The binder covered the face and edge of a β-sheet, along with its flanking loops, on the copper chaperone PCu(A)C from Sphingomonas. This surface mixed exposed methionines and valines with polar and charged side chains.

The target sequence was: MRFFSLLALPLLATAAAPAQGPAVHVTGWARATVPGQTGSAAYLSIHNGQRTADRLLAVATPAAAKATIHTTSTAGGVVRMRAAGPLPVGAGQMVEMKPGGMHVMLTGLKAPLRVGQQLPLTLRFQRGGLVRTSVPISLEGGGGGHRH

The starting design, a 72-residue minibinder, was: MKRLIEILEGLPPDGDIELEAKQVGDDKIEVSLRREVDGKVVYKSMIVENAKRPLPEIFEEIMRAFEKDERQ

Predicted structure:
Amino acid sequence: MRFFSLLALPLLATAAAPAQGPAVHVTGWARATVPGQTGSAAYLSIHNGQRTADRLLAVATPAAAKATIHTTSTAGGVVRMRAAGPLPVGAGQMVEMKPGGMHVMLTGLKAPLRVGQQLPLTLRFQRGGLVRTSVPISLEGGGGGHRH
Amino acid sequence: MKRLIEILEGLPPDGDIELEAKQVGDDKIEVSLRREVDGKVVYKSMIVENAKRPLPEIFEEIMRAFEKDERQ
């Protein structure tokens, strides 16, 4: 009758698979807007702490009508920006978005983005599920250069 | 290049839009928009003169040029 004390094994806070805390960690910043601007960009740092690869499928925020993954590239003096599909993030990988590269485009902003505010974001990962974060709004990603 | 990136990544894309920018003169840039609407490609291009002006003036000029008559 006491062998069910084995069931008291503390399956505790360990729900399914990840070791501790969120398996995917997201930080970043969003660019403040100038007068008349109805779109902007967010630049995220995504760490996939999972043992398996994942994909960022979607981004949302109550501050904008849409938030979509885009990439900017430069070749031959031409800067080109286009929508990107789902973002793969390898097991243990850190993906960093920067101006001039990958970013989240925010369209249909409901109000200006002002320095000193926080932008709430929800990211949907194929395996990791929903990740909620809030990023600072700034002119230049936290002074630039402290992070890769 | 930083200026071109600031301009492009500050414009509000709508749908599947590709944007391009390039320096075409000492103080001029060319901004191009390509989008697909119902399988039909729409292409627009313009020259922004005095491209070192404050960004609000440049954004307003580009938005006016690309969005006039787009509403209907």
């Amino acid at each position: 009758m006491r062998f069910f004390s084995l069931l008291a094994l503390p399956l505790l806070a360990t729900a399914a698979a990840p070791a501790q805390g969120p398996a995917v960690h997201v930080t970043g910043w969003a660019r403040a807007t100038v007068p008349g601007q109805t779109g902007s960009a967010a630049y995220l740092s995504i760490h996939n702490g999972q043992r398996t690869a994942d994909r960022l499928l979607a981004v949302a925020t109550p501050a904008a009508a849409k938030a979509t993954i885009h990439t900017t590239s430069t070749a031959g003096g031409v800067v080109r920006m286009r929508a990107a599909g789902p973002l793969p993030v390898g097991a243990g990988q850190m993906v960093e978005m920067k101006p001039g590269g990958m970013h989240v485009m925010l369209t249909g902003l409901k109000a200006p983005l002002r320095v000193g505010q926080q932008l709430p974001l929800t990211l949907r990962f194929q395996r990791g599920g929903l990740v909620r974060t809030s990023v600072p709004i700034s002119l230049e990603g936290g002074g630039g250069g402290h992070r890769h | 290049m930083k200026r071109l990136i600031e301009i492009l990544e500050g414009l509000p894309p709508d749908g599947d839009i590709e944007l391009e920018a390039k320096q075409v003169g000492d103080d001029k840039i060319e901004v191009s928009l390509r989008r697909e609407v119902d399988g039909k490609v729409v292409y627009k291009s313009m020259i922004v003169e005095n491209a070192k002006r404050p960004l609000p003036e440049i954004f307003e000029e580009i938005m006016r040029a690309f969005e006039k008559d787009e509403r209907q």

All structures and binding effects described here were computed rather than measured, and may be mistaken.

The binder's first strand paired with the backbone of target V79 and M81, its first helix lay across target V79, P99 and G100, and its second helix met target V34. Each round mutated the current lead, initially the starting design. Residues belong to the binder unless assigned to the target.

Round 1 tested E9N in the first helix, where E9 hydrogen-bonded to target Y43, T72 and the G100 backbone and rested against target P99 and H103. Predicted binding was weaker. N9 touched only target M81, and a new backbone bond between I17 and target A83 did not compensate. Asparagine was probably too short to span the glutamate's partners.

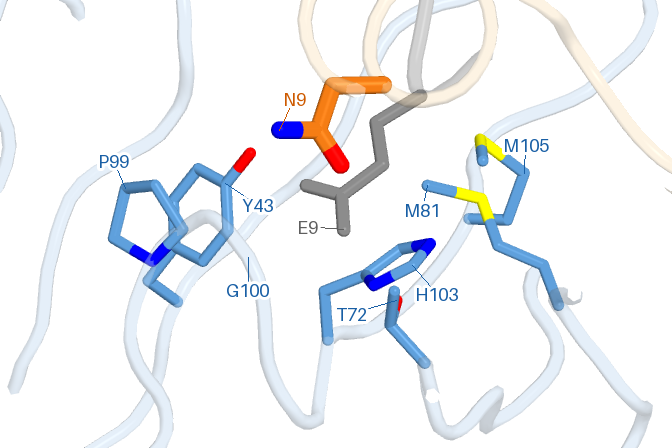
E9N is shown near target Y43, T72 and M81, with the old side chain gray, the new one orange and target residues blue. Only one of the repeated predictions is pictured each time, with dashes for its possible hydrogen bonds; the description keeps to bonds found in a majority of the models.

Round 2 introduced G10E at a glycine in the same helix whose backbone hydrogen-bonded to target Q37. The variant came out far behind in the prediction. E10 formed a salt bridge with target R31 and a hydrogen bond to target Q37, but M1 lost contact with target T74 and G77. Making room for a side chain may have shifted the helix, costing more than the new contacts returned.

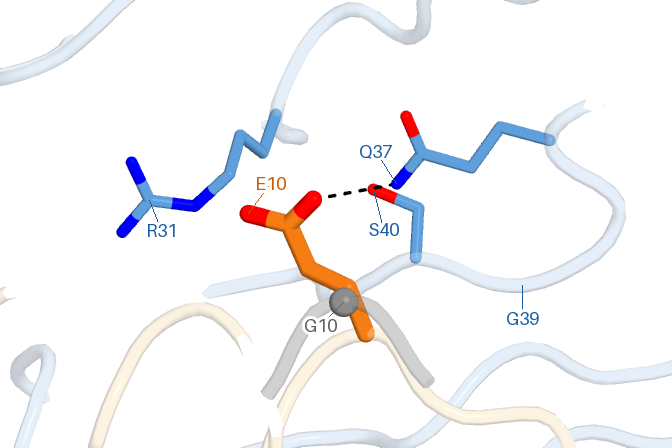
G10E is shown with target R31, Q37 and S40.

In round 3, E9K reversed the charge of the glutamate that bonded to target Y43, T72 and G100. The predicted effect was strongly negative. The binder could not be placed reliably, so no new contacts could be read. Lysine's ammonium group cannot accept hydrogen bonds as a carboxylate does, which likely made it unsuitable here.

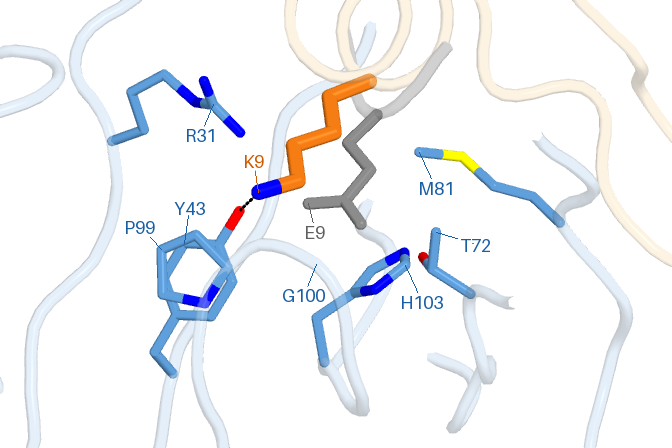
E9K is shown with target R31, Y43, T72 and H103.

Round 4 combined I5L+A21L. I5, in the first helix, lay against target V79, P99 and G100, while A21, in the first strand, shared a backbone bond with target V79. Predicted binding was much weaker. The strand bond survived, but L5 missed target P99, and E9 lost target T72 and H103 while gaining a salt bridge to target R31. Altered packing may have displaced the helix, although neither mutation could be blamed individually.

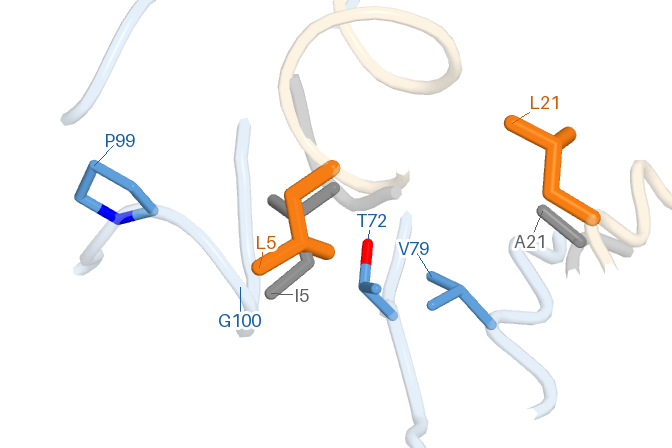
I5L+A21L is shown with target V79, P99 and G100.

Round 5 made D16N in the loop after the first helix, at a residue with no lasting target contact. The prediction was essentially unchanged. N16 also stayed free of the target, suggesting that this charge mattered little.

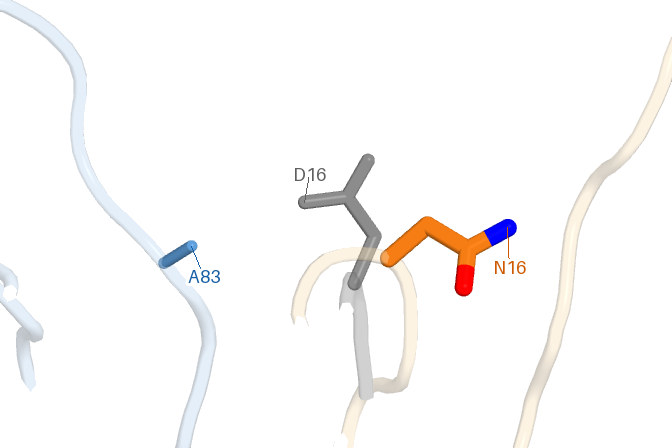
D16N is shown with target A83.

Round 6 tried A21V+F59V, changing the alanine paired with target V79 and a second-helix phenylalanine that leaned on target V34 and Q37. The pair was predicted to destabilize the complex greatly. V21 kept the backbone bond, but V59 no longer held contact with the target. Loss of the aromatic surface, added bulk on the strand, or both could have been responsible.

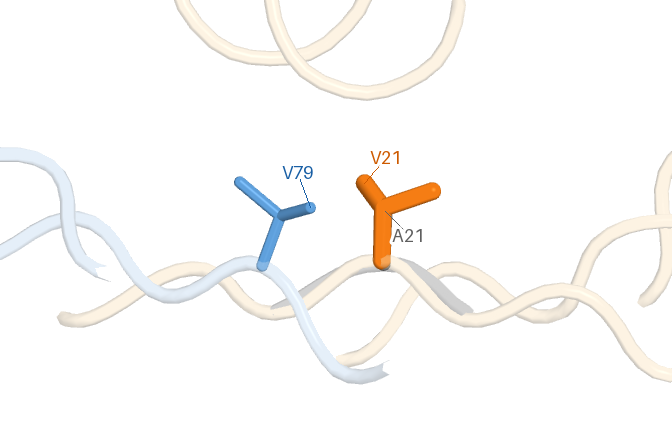
A21V is shown with target V79.

Round 7 brought E9D+L19A, shortening both the glutamate bonded to target Y43, T72 and G100 and a strand leucine that paired with and touched target M81. This variant came out behind in the prediction. A19 preserved both kinds of contact, whereas D9 kept target Y43 and G100 but lost target T72, P99 and H103. Reduced reach was a plausible cause, though this round did not separate the mutations.

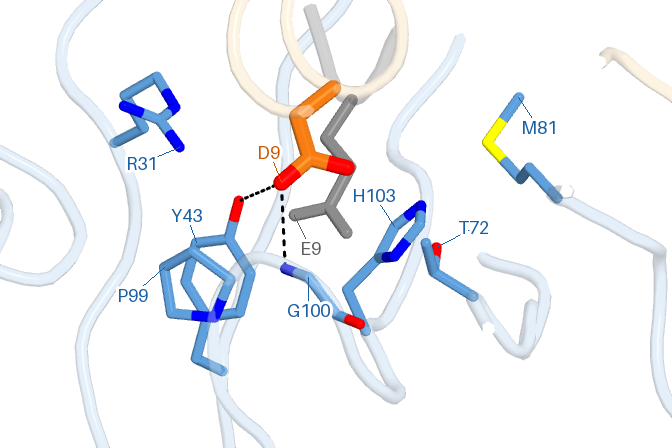
E9D is shown with target Y43, T72 and G100.

Round 8 replaced two loop prolines with P12L+P13Y. P12 had only grazed target T38, G39 and T107, while P13 had rested on target M105 and T107. The predicted effect was negative. L12 settled against target G39 and T107, and D14 gained a salt bridge with target K66, but Y13 merely brushed target H70 and M105. G10 and F59 both lost target Q37. Removing two rigid residues may have reshaped the loop and disturbed the surrounding contacts.

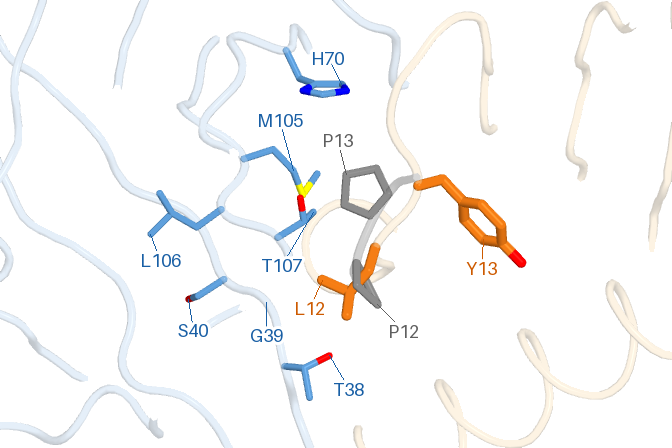
P12L+P13Y is shown with target G39, H70, M105 and T107.

In round 9, L8E replaced a first-helix leucine that sat against target V79. Predicted binding was far weaker, and no dependable binding geometry emerged. The likely penalty was stripping water from a carboxylate to set it against a nonpolar side chain.

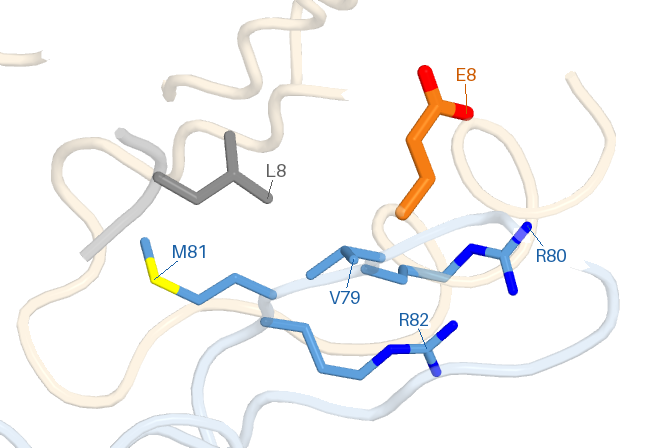
L8E is laid onto the earlier design's pose, beside target V79, R80 and M81.

Round 10 examined E9D alone, removing a methylene from the side chain that linked target Y43, T72 and G100. The predicted effect was large and negative. D9 bonded to target T72 and G100 but missed target Y43, so in both models aspartate seemed unable to bridge the whole site, despite keeping the charge. The milder loss with E9D+L19A hinted that L19A offset some of the damage, although it was not tested alone.

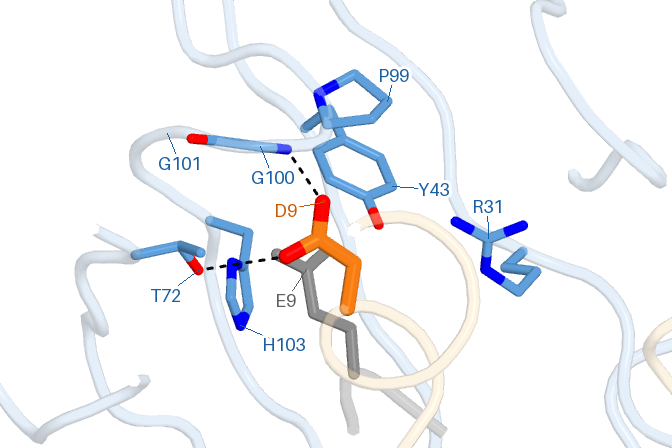
E9D is shown with target Y43, T72, G100 and H103.

Round 11 tested P56S in the second helix, where the proline touched target V34. The variant came out ahead in the prediction and became the current lead. S56 kept target V34 and added target P35, while L8 gained contact with target R80 and L19 lost its packing against target M81. Releasing the proline's ring constraint may have let the helix fit the target loop more closely.

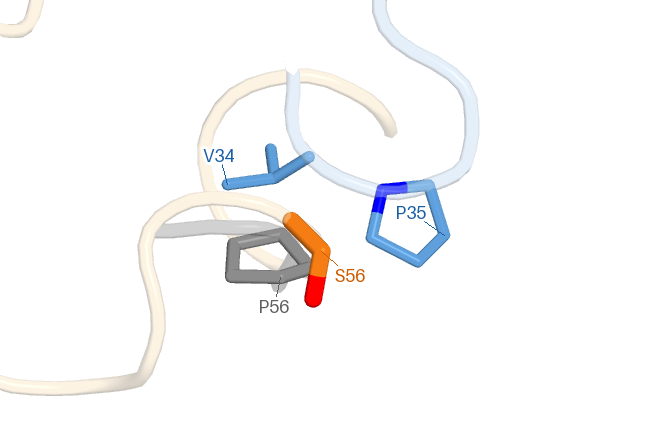
P56S is shown with target V34 and P35.

Round 12 added L11I to the lead carrying P56S, at a loop leucine that only skimmed target M105. Predicted binding was about the same, and the mutation was not kept. I11 lightly touched target M81 and M105, P12 gained target G39 and T107, and P13 gained target H70. A nonpolar side chain of equal size apparently served just as well, and the extra contacts brought no clear benefit.

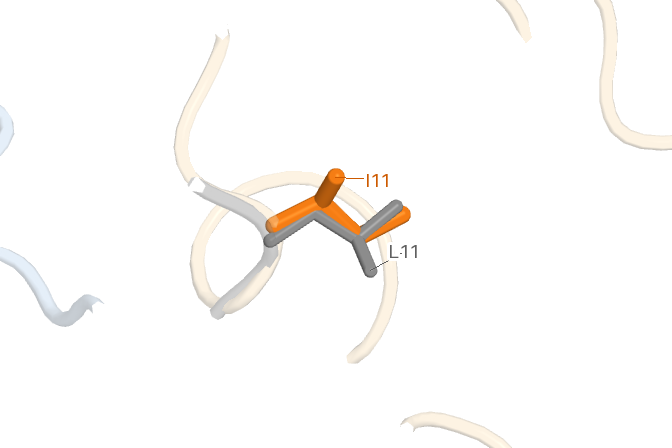
L11I is shown with no target residue near enough to be drawn.

Round 13 made L11A, trimming the same leucine at the fringe of target M105. This was predicted to destabilize the complex. A11 had no persistent target contact, although P12 now met target M105. So slight an interface change did not readily explain the loss. Since isoleucine was tolerated, bulk here may have supported the binder's own loop.

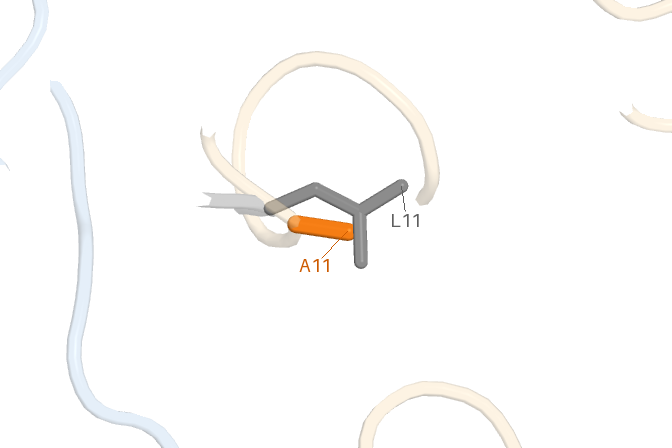
L11A is shown without target residues, none being close enough to draw.

Round 14 introduced P13V+D14N in the same loop. In the current lead, P13 lay on target M81 and M105, and D14 made only glancing contact with target K66. Predicted binding was stronger, and both mutations joined P56S in the current lead. V13 made light contacts with target H70, M81, M105 and T107, while N14 pressed against target T107 and hydrogen-bonded to it. A freer backbone may have helped the neutral amide reach the threonine, but the gain could be credited only to the pair.

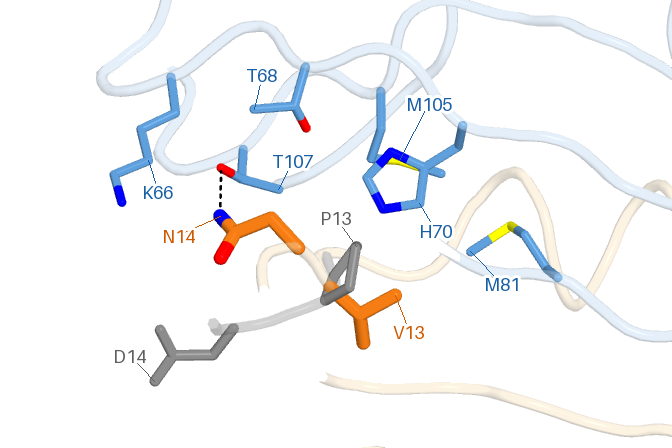
P13V+D14N is shown with target K66, M81, M105 and T107.

Round 15 tried A21V alone on this new lead, at the strand alanine bonded to the backbone of target V79. The variant came out behind in the prediction. V21 retained that bond and no other contact changed, so the contacts offered no explanation. With every variant carrying leucine or valine here faring worse, crowding was a possible cause.

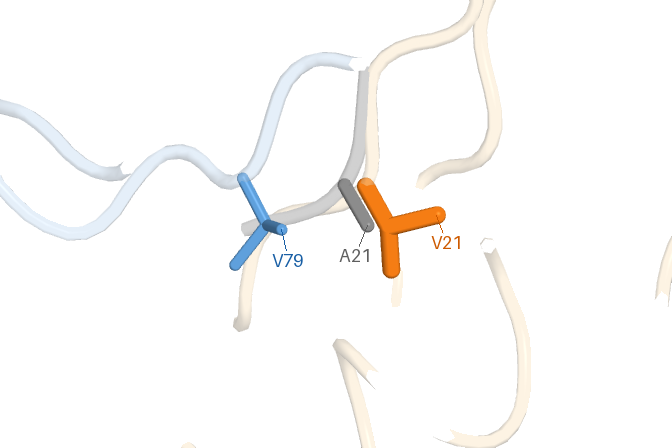
A21V is shown with target V79.

Round 16 combined G15S+M63Q. The loop glycine had just reached target A83, and M63, in the second helix, had no regular partner on the target. The predicted effect was roughly neutral, so the current lead stood. S15 brushed target H70 and A83, and Q63 hydrogen-bonded to the backbone of target G36 and T38 and to the side chain of target T38. These bonds may only have repaid the cost of displacing water, or the two mutations may have offset each other.

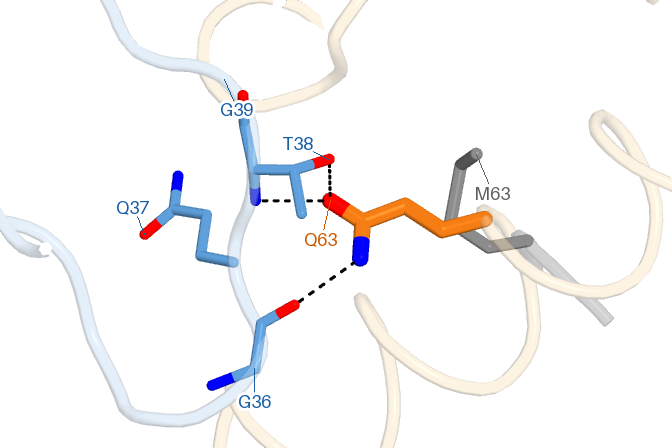
M63Q is shown with target G36, Q37 and T38.

The best design overall carried P13V+D14N+P56S and came out far ahead of the starting design in the prediction, with a confidently modelled interface. Its sequence was: MKRLIEILEGLPVNGDIELEAKQVGDDKIEVSLRREVDGKVVYKSMIVENAKRPLSEIFEEIMRAFEKDERQ

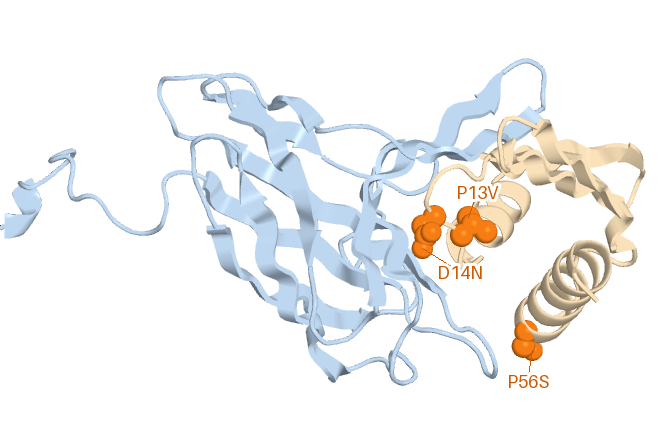
The final complex is shown with the target pale blue, the binder pale orange and the side chains of P13V+D14N+P56S as orange spheres.

Taken together, the predictions favored a binder that paired its first strand with target V79 and M81, with E18 and E20 meeting target R82 and R80. In the first helix, they favored nonpolar side chains at positions 4, 5 and 8 over target V79, glycine at 10, and a glutamate at 9 long enough to link target Y43, T72 and G100. The loop did best with leucine or isoleucine at 11 and with valine at 13 alongside asparagine at 14, which reached target T107. The second helix did best with serine at 56 and its phenylalanine retained at 59, both against target V34. The predictions argued against shortening position 9 or reversing its charge, placing glutamate at 8 or 10, trimming 11 to alanine, or enlarging 21. They also warned against trading established contacts for a new salt bridge, since added polar bonds alone did not ensure stronger predicted binding.